# A nanobody against DNA polymerase III subunit beta

The target is a protein from Porphyromonas macacae annotated as DNA polymerase III subunit beta, and the sequence may represent only one domain of it. The site is a largely helical surface, rich in acidic residues, beside the N-terminal tail. The binder is a nanobody of 125 residues.

Target sequence: MNNVLKITKVNPSKELIGKLEALLANMQIFYTNLRALHWHIEGKQFFELHKQYENLYDEMAEQIDEVAERLLQLGAKPENKFSEYLKISSIKEIGKISDAKEGIAIVEEGYGVLISLEREIIDAAEPVKDEVTTDLMVGFLGGQEKLIWMLNAYKG

Starting nanobody: QVQLVETGGGLVQTGGSLRLSCKASGRTDGIINMGWFRQAPGKERDFVAKIYSYVDKTTYADSVKGRFTISRDNASNMVYLLMNNLKPEDTAVYYCAALVNVRREGRRRENVEYWGQGTQVTVSS

Modelled complex:
């Protein structure tokens, strides 16, 4: 017994690793932007958005850790310098945004970038049969796309 | 807290066709993928096919490629397995399964497998 049917090992491509690193960098910048939105929100929607922005960056912190740990599982070393994240990320730092409509637009744009990358990662994972990464990305997509729909409804 | 109910099993002759259905109910908003596994008497449960949520992606076991088709009806929360050109070797209990991303007490997300009760498919000579 125990020809250990080897658990199918993933030999990740440079493309898959690079896209996961891009996702990590964008998430880190977006996480900080969500915290800034949480700090600076003012006006009639304060109680709703102050809480909602907090829920979002708490969720983002978990997803960041999952991406970094997946990189480690794939034999890569996740980037940890914010100066490097800034070079990699297409999401840019924001100013002090207190306006609700502007903040919601920033959230929608940020998640749009993440969703696009996650779909690209799924495509990159297929040739190397990395089903674990695919499952992780689809899990992110489900929650993030639902959020976009809800934000669109909230804007009216 | 996802419930899966299979229907559509039965007896069919070699070369015939059968369509299995799986209805997902409960808290379905975290479903990553749904699919089918089968278990012949005395054998381990084997993967058959799966379909992903939110992306256009399906996966099949080699033994069923070209004969079986998995599909989804988002409006009804149904996943189907169309089985064509059935062979005696396809005889098994077929189980619907879902992989679901959930948040449990303690605030950690995790992927949990849910399983249906199974439906018997018998392919006679």
């Amino acid at each position: 017994m125990n020809n250990v049917l080897k658990i199918t090992k993933v030999n990740p491509s440079k493309e898959l690793i690079g896209k996961l690193e891009a996702l990590l960098a964008n998430m880190q910048i977006f996480y900080t932007n969500l915290r800034a939105l949480h700090w600076h929100i003012e006006g009639k929607q304060f109680f709703e958005l102050h809480k909602q922005y907090e829920n979002l960056y708490d969720e983002m912190a978990e997803q960041i850790d999952e991406v970094a740990e997946r990189l480690l599982q794939l034999g890569a070393k996740p980037e940890n310098k914010f100066s490097e994240y800034l070079k990699i990320s297409s999401i840019k730092e924001i100013g002090k945004i207190s306006d609700a409509k502007e903040g919601i637009a920033i959230v929608e744009e940020g998640y749009g970038v993440l969703i696009s990358l996650e779909r690209e990662i799924i495509d990159a994972a297929e040739p190397v049969k990395d089903e674990v990464t695919t499952d992780l990305m689809v899990g992110f997509l489900g929650g993030q796309e639902k959020l976009i729909w809800m934000l669109n409804a909230y804007k009216g | 807290q996802v419930q899966l109910v299979e229907t559509g099993g039965g007896l069919v002759q070699t070369g015939g066709s059968l369509r299995l259905s799986c209805k997902a109910s409960g808290r379905t908003d975290g479903i990553i993928n749904m699919g089918w596994f089968r278990q012949a008497p005395g054998k381990e449960r084997d993967f058959v096919a799966k379909i992903y949520s939110y992306v256009d992606k399906t996966t099949y076991a080699d033994s069923v490629k070209g004969r079986f088709t998995i599909s989804r009806d988002n409006a009804s929360n149904m996943v189907y397995l169309l089985m064509n050109n059935l062979k005696p070797e396809d005889t098994a209990v077929y189980y619907c399964a879902a992989l679901v991303n959930v948040r449990r007490e303690g605030r950690r997300r995790e992927n949990v497998e849910y399983w249906g009760q199974g439906t018997q498919v018998t392919v006679s000579s």

Residues are numbered sequentially along each chain, not by an antibody convention. Every structure here is computed, and every effect comes from assessing a modelled interface rather than from measurement.

At the outset, the binder's CDR1 and CDR2 lie against the target's helical surface around Thr134, Asp135 and Val138, while CDR3 reaches the target's Glu59 and Glu62. Each round mutates the best design so far, called the parent, and is compared with it.

## 1. Ile32 to Met and Arg103 to Ile

The predicted effect of mutating Ile32 to Met and Arg103 to Ile is much weaker binding. In the parent, Ile32 of CDR1 rests against the target's Asp135, Val138 and Gly139, and Arg103 of CDR3 forms salt bridges with its Glu59 and Glu62. The variant cannot be placed reliably. Either the loss of a branched shape or the loss of a charge could be responsible, and the parent stays.

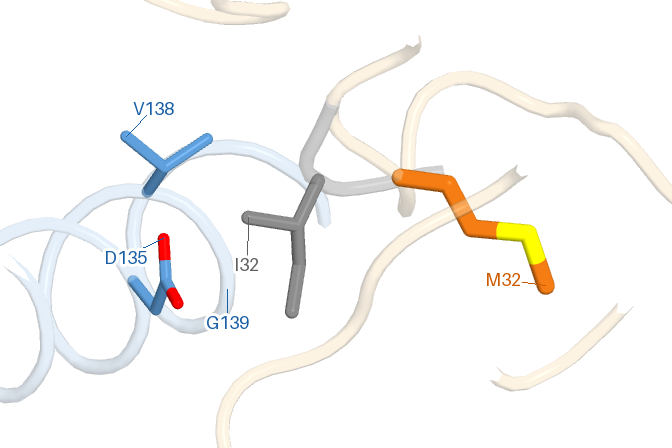
Ile32 to Met, laid onto the parent's pose, with the old side chain gray, the new one orange and the target's Asp135, Val138 and Gly139 blue. Throughout, dashed lines are the polar contacts of just the one model drawn; the text follows the consensus of the predictions, so the two can differ.

## 2. Tyr52 to Trp

Modelling Tyr52 to Trp suggests better binding. The CDR2 tyrosine lies against the target's Thr134 and Val138 and hydrogen-bonds to Asp135. Tryptophan keeps these interactions and extends to Glu131, plausibly because its larger ring covers more surface while still offering a hydrogen-bond donor. Nearby, the binder's Lys57 gains contact with the target's Ile122 and a salt bridge to Asp123. The variant becomes the parent.

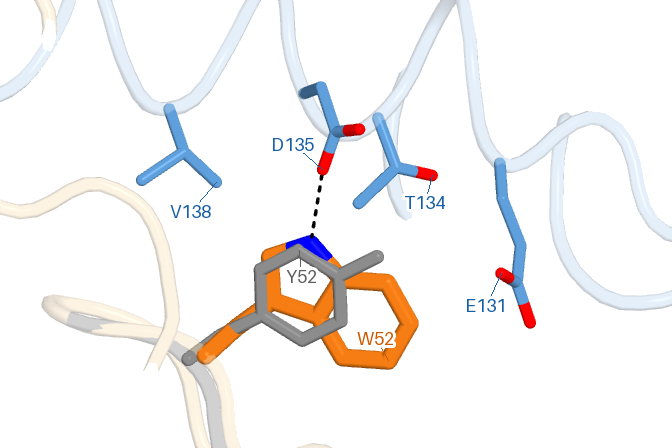
Tyr52 to Trp, with the target's Glu131, Thr134, Asp135 and Val138.

## 3. Arg108 to Lys

The computed verdict on Arg108 to Lys is beneficial. The CDR3 arginine only grazes the target's Glu62 and Asp65, whereas lysine forms a salt bridge with Asp65. The charge is unchanged, so the smaller end group may simply fit better here. The binder's Lys57 also shifts, exchanging the target's Ile122 and Asp123 for Thr134. Lys108 is carried forward.

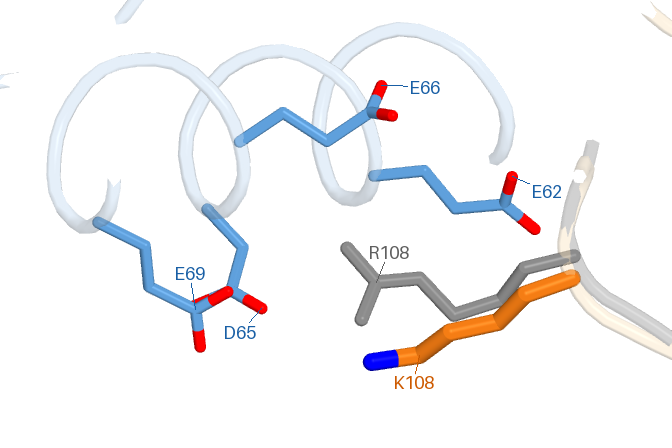
Arg108 to Lys, with the target's Glu62, Asp65, Glu66 and Glu69.

## 4. Leu99 to Phe

Leu99 to Phe is classed by the prediction as affinity-reducing. Both side chains at this CDR3 position touch the target's Asp135, so the ring brings no new partner, and the binder's Arg109 loses its packing against the target's Glu59. The extra bulk may displace the loop. Leucine is retained.

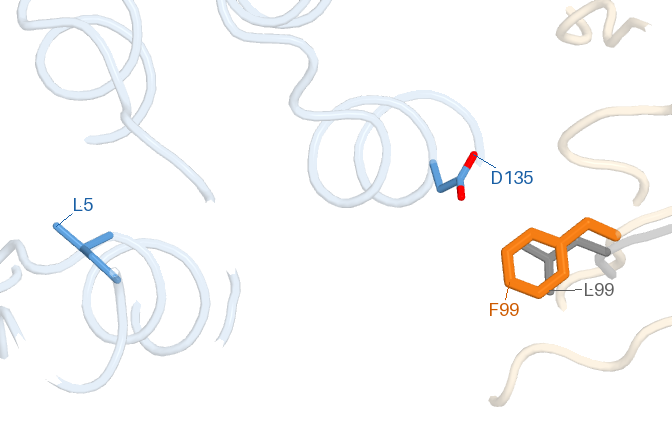
Leu99 to Phe, with the target's Leu5 and Asp135.

## 5. Val55 to Leu

Val55 to Leu is a large predicted loss for binding. The CDR2 valine sits at the edge of contact with the target's Arg119, Ile122, Val138 and Leu141. Leucine presses more closely on Ile122 and Val138, while the binder's Lys57 leaves the target's Thr134. Closer hydrophobic contact would ordinarily help, so these changes hardly explain the result, although the space may be too tight for a longer side chain. Valine stays.

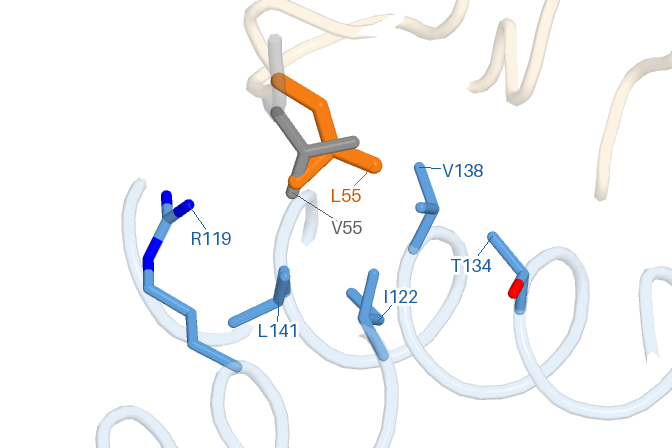
Val55 to Leu, with the target's Arg119, Ile122, Thr134, Val138 and Leu141.

## 6. Ile32 to Asn

With Ile32 changed to Asn, modelled recognition of the target is far poorer than in the parent. Isoleucine covers the target's Asp135, Val138 and Gly139, but the variant finds no dependable pose. A polar amide is probably a poor cover for valine and glycine. This single mutation shows that position 32 is sensitive in its own right, and the parent is kept.

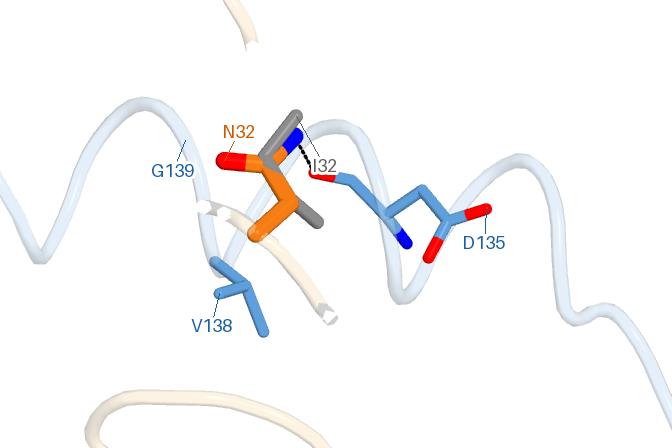
Ile32 to Asn, with the target's Asp135, Val138 and Gly139.

## 7. Val55 to Pro

Mutating Val55 to Pro is expected to weaken binding greatly. Valine's light contacts around the target's Ile122 and Val138 give way to an uncertain placement of the whole binder. Proline is similar in size, but it restricts the backbone and removes an amide hydrogen, which may distort CDR2. The mutation is dropped.

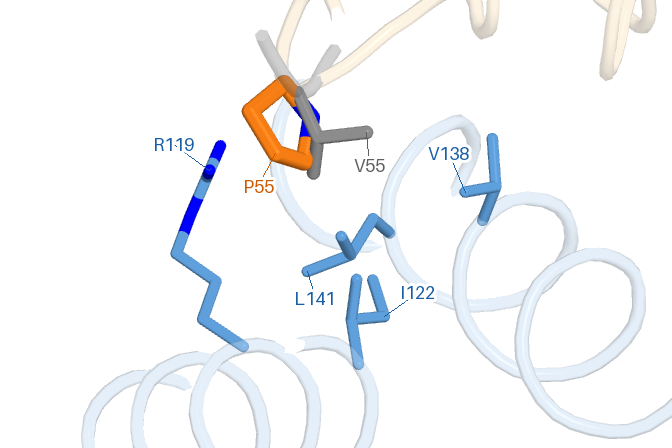
Val55 to Pro, laid onto the parent's pose, with the target's Arg119, Ile122, Val138 and Leu141.

## 8. Val55 to Asp

The calculation for Val55 to Asp points to much poorer binding. No trustworthy pose emerges. Although the target's Arg119 is near, valine's other neighbours, Ile122, Val138 and Leu141, are hydrophobic, and a carboxylate would probably shed water there with little compensation. The parent is unchanged.

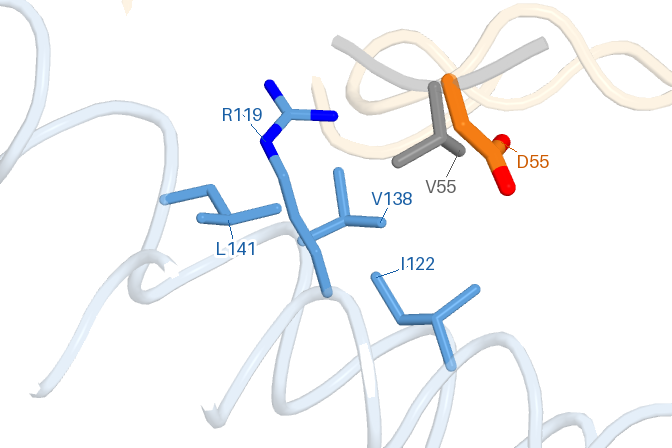
Val55 to Asp, laid onto the parent's pose, with the target's Arg119, Ile122, Val138 and Leu141.

## 9. Glu113 to Arg

Glu113 to Arg is judged inconsequential for predicted binding. The CDR3 glutamate leans on the target's Leu5, while arginine has no lasting partner. The binder's Lys57 moves from the target's Thr134 toward Ile122, Asp123 and Glu126. Either these changes offset each other or the Leu5 contact matters little. Glutamate remains.

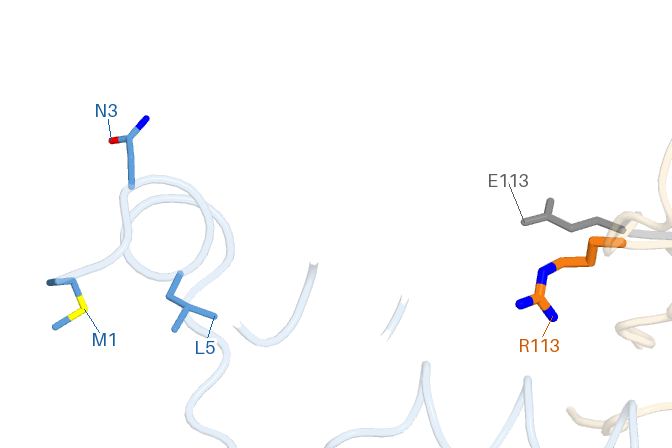
Glu113 to Arg, with the target's Met1, Asn3 and Leu5.

## 10. Asp29 to Glu and Trp52 to Lys

The prediction classes Asp29 to Glu with Trp52 to Lys as strongly affinity-reducing. Asp29 of CDR1 starts the run paired with the target's Lys146, and Trp52 spans its Glu131, Thr134, Asp135 and Val138. The variant has no well-defined pose. Losing the broad ring seems the likelier cause, but the two mutations are not separated, and neither is kept.

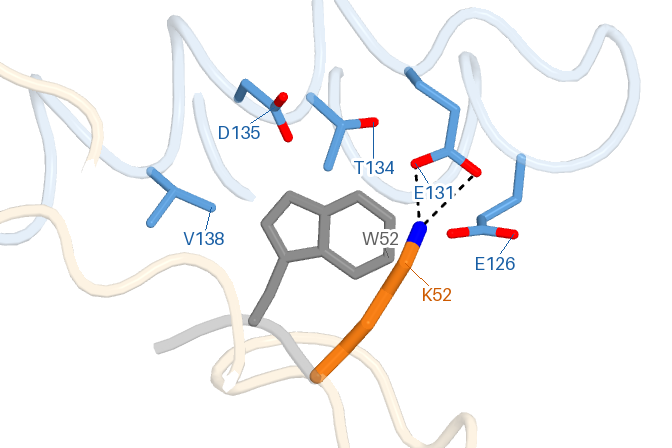
Trp52 to Lys, with the target's Glu126, Glu131, Thr134, Asp135 and Val138.

## 11. Ile32 to Arg and Glu113 to Thr

Ile32 to Arg together with Glu113 to Thr is a large computed loss for binding. The parent's isoleucine lies by the target's Asp135, Val138 and Gly139 and its glutamate by Leu5, but the variant cannot be positioned with confidence. Since position 113 tolerates arginine and position 32 does not tolerate asparagine, suspicion falls on Arg32, without proof. The parent stands.

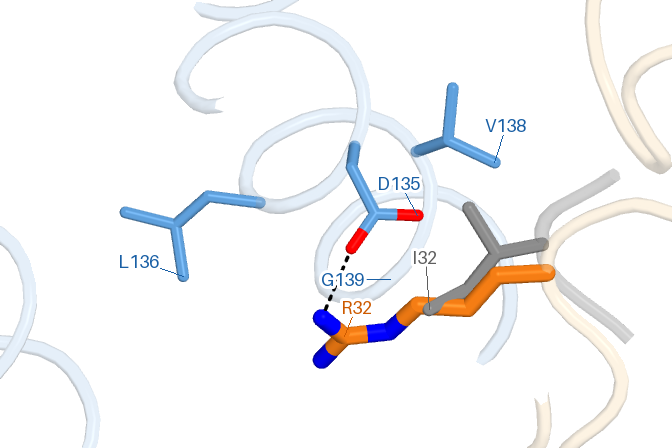
Ile32 to Arg, with the target's Asp135, Leu136, Val138 and Gly139.

## 12. Thr59 to Ile and Asn101 to Lys

With Thr59 changed to Ile and Asn101 to Lys, predicted recognition improves over the parent. In CDR2, threonine only brushes the target's Glu131, whereas isoleucine rests against it. In CDR3, asparagine has no regular partner, whereas lysine reaches the target's Gly139. Both appear to add surface contact, and neither can take the credit alone.

Elsewhere, the binder's Ile32 gives up Gly139, its Arg109 loses packing against Glu59, and its Lys57 trades Thr134 for Ile122 and a salt bridge to Asp123. Both mutations enter the parent.

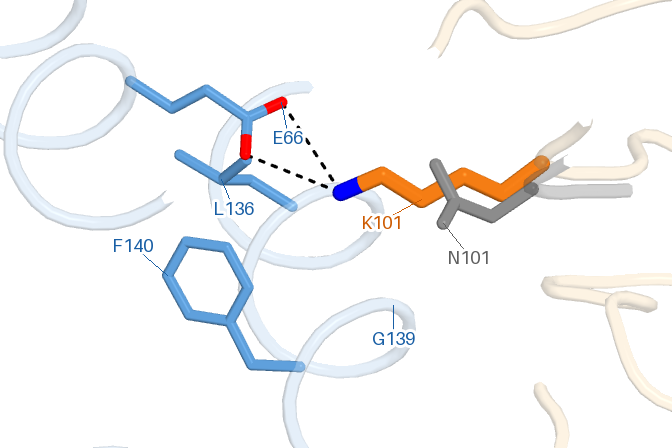
Asn101 to Lys, with the target's Glu66, Leu136, Gly139 and Phe140.

## 13. Asn111 to Arg

The expected effect of Asn111 to Arg is weaker binding. The CDR3 asparagine makes no consistent contact, and arginine gains a salt bridge with the target's Glu66. However, the binder's framework Phe37 loses the target's Val4, and its Leu99 loses Leu5. The new ion pair may not repay the loosened hold on the N-terminal tail. Asparagine stays.

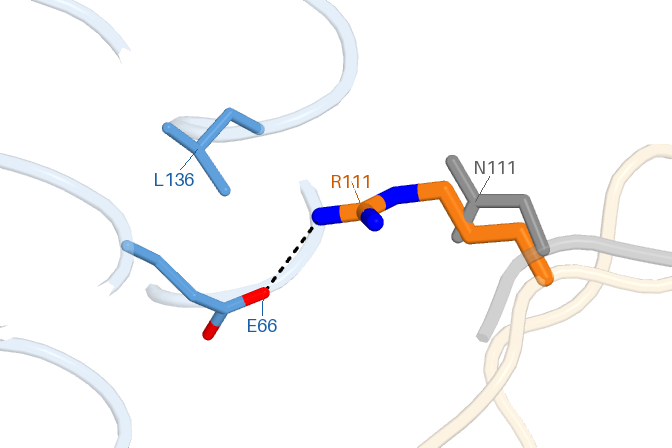
Asn111 to Arg, with the target's Glu66 and Leu136.

## 14. Ser53 to Val and Leu99 to Asp

Modelling Ser53 to Val with Leu99 to Asp suggests poorer binding. At position 53 in CDR2, both serine and valine merely skim the target's Val138. Leu99 touches the target's Leu5 and Asp135, while its replacement brings a negative charge close to Asp135. The binder's Phe37 also loses the target's Val4. Repulsion is a plausible cause, though a contribution from Val53 cannot be excluded. Neither mutation is retained.

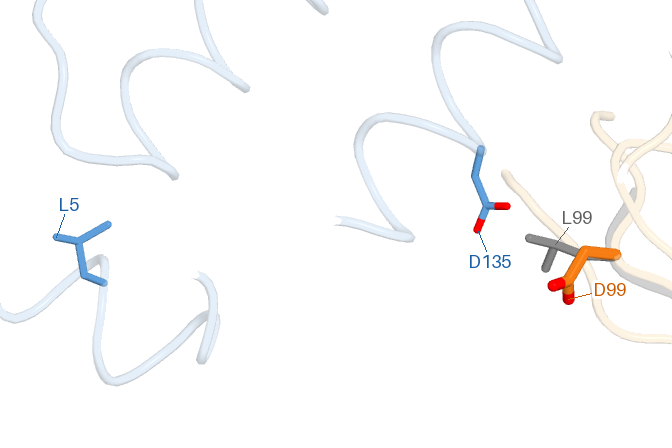
Leu99 to Asp, with the target's Leu5 and Asp135.

## 15. Val55 to Phe

The computed verdict on Val55 to Phe is strongly detrimental. In this parent, valine sits against the target's Ile122, and with phenylalanine the complex has no reliable arrangement. Taken with leucine, proline and aspartate, the result suggests a position that needs a small nonpolar side chain on an undistorted backbone. Valine is kept.

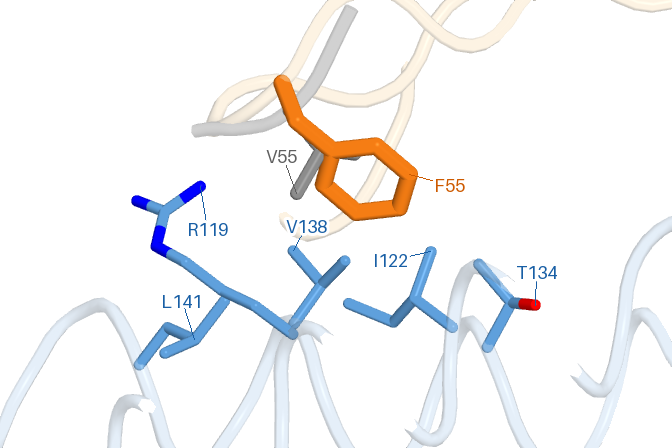
Val55 to Phe, laid onto the parent's pose, with the target's Arg119, Ile122, Thr134, Val138 and Leu141.

## 16. Ser53 to Gln

Ser53 to Gln falls in the affinity-neutral class of predictions. Like serine, glutamine makes only glancing contact with the target's Val138, so there seems to be room here but little to gain. The binder's Leu99 loses the target's Leu5 without evident cost. Serine remains.

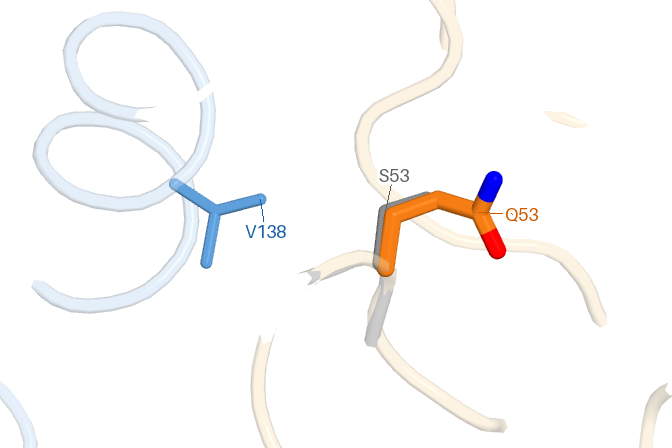
Ser53 to Gln, with the target's Val138.

## 17. Lys57 to Asp

Lys57 to Asp is a large predicted loss for binding. The CDR2 lysine lies along the target's Ile122 and Glu126 and forms salt bridges with Asp123 and Glu126. Aspartate yields no credible pose, probably because it both shortens the side chain and turns attraction into repulsion. Lysine is retained.

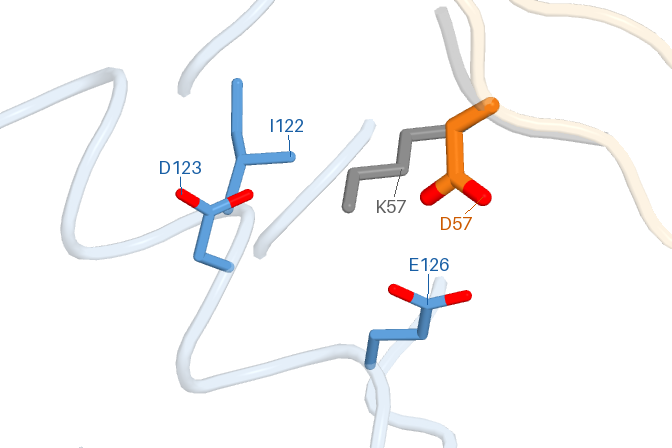
Lys57 to Asp, laid onto the parent's pose, with the target's Ile122, Asp123 and Glu126.

## The resulting design

The best design is that of round 12, carrying Tyr52 to Trp, Thr59 to Ile, Asn101 to Lys and Arg108 to Lys. Its predicted binding is far better than that of the start, and its interface is modelled with confidence.

Final nanobody: QVQLVETGGGLVQTGGSLRLSCKASGRTDGIINMGWFRQAPGKERDFVAKIWSYVDKTIYADSVKGRFTISRDNASNMVYLLMNNLKPEDTAVYYCAALVKVRREGRKRENVEYWGQGTQVTVSS

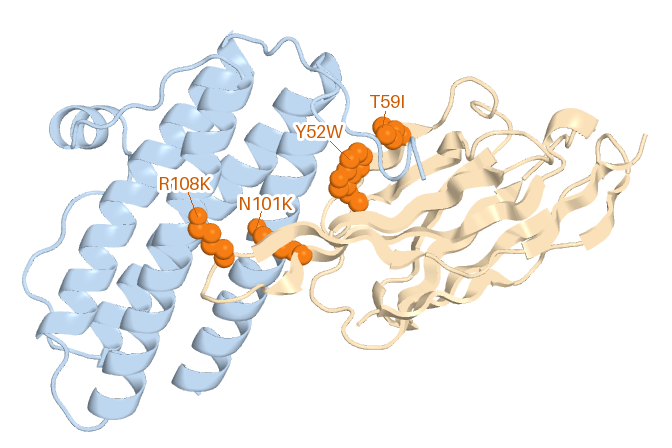
The whole final complex, with the target pale blue, the binder pale orange and the side chains that differ from the start as orange spheres.

## What the target wants

The predictions favor close-fitting side chains over the target's Ile122, Thr134, Asp135 and Val138. On the binder, this means a branched hydrophobe at 32, a broad aromatic hydrogen-bond donor at 52, a compact valine at 55 and leucine at 99. Ile59 and Lys101 are favored as a pair. The binder's Tyr54 and framework Phe37, never varied, add contacts with the target's helix and tail respectively.

Around this centre, the models favor positive residues facing acidic ones, most clearly the binder's Lys57 against the target's Asp123 and Glu126. The binder's Lys50 pairs with Glu131, Arg107 with Asp58 and Arg109 with Glu59. Lysine is preferred to arginine at 108, though in the final model it rests on the target's Glu62 rather than bridging to Asp65.

The predictions disfavor a polar replacement at binder position 32, added bulk, charge or proline at 55, an aromatic ring at 99, and acid at 57 and probably 99. Positions 53 and 113 appear more permissive. Positive charge is not rewarded everywhere, and a new salt bridge may be a poor trade if it loosens the hold on the target's tail.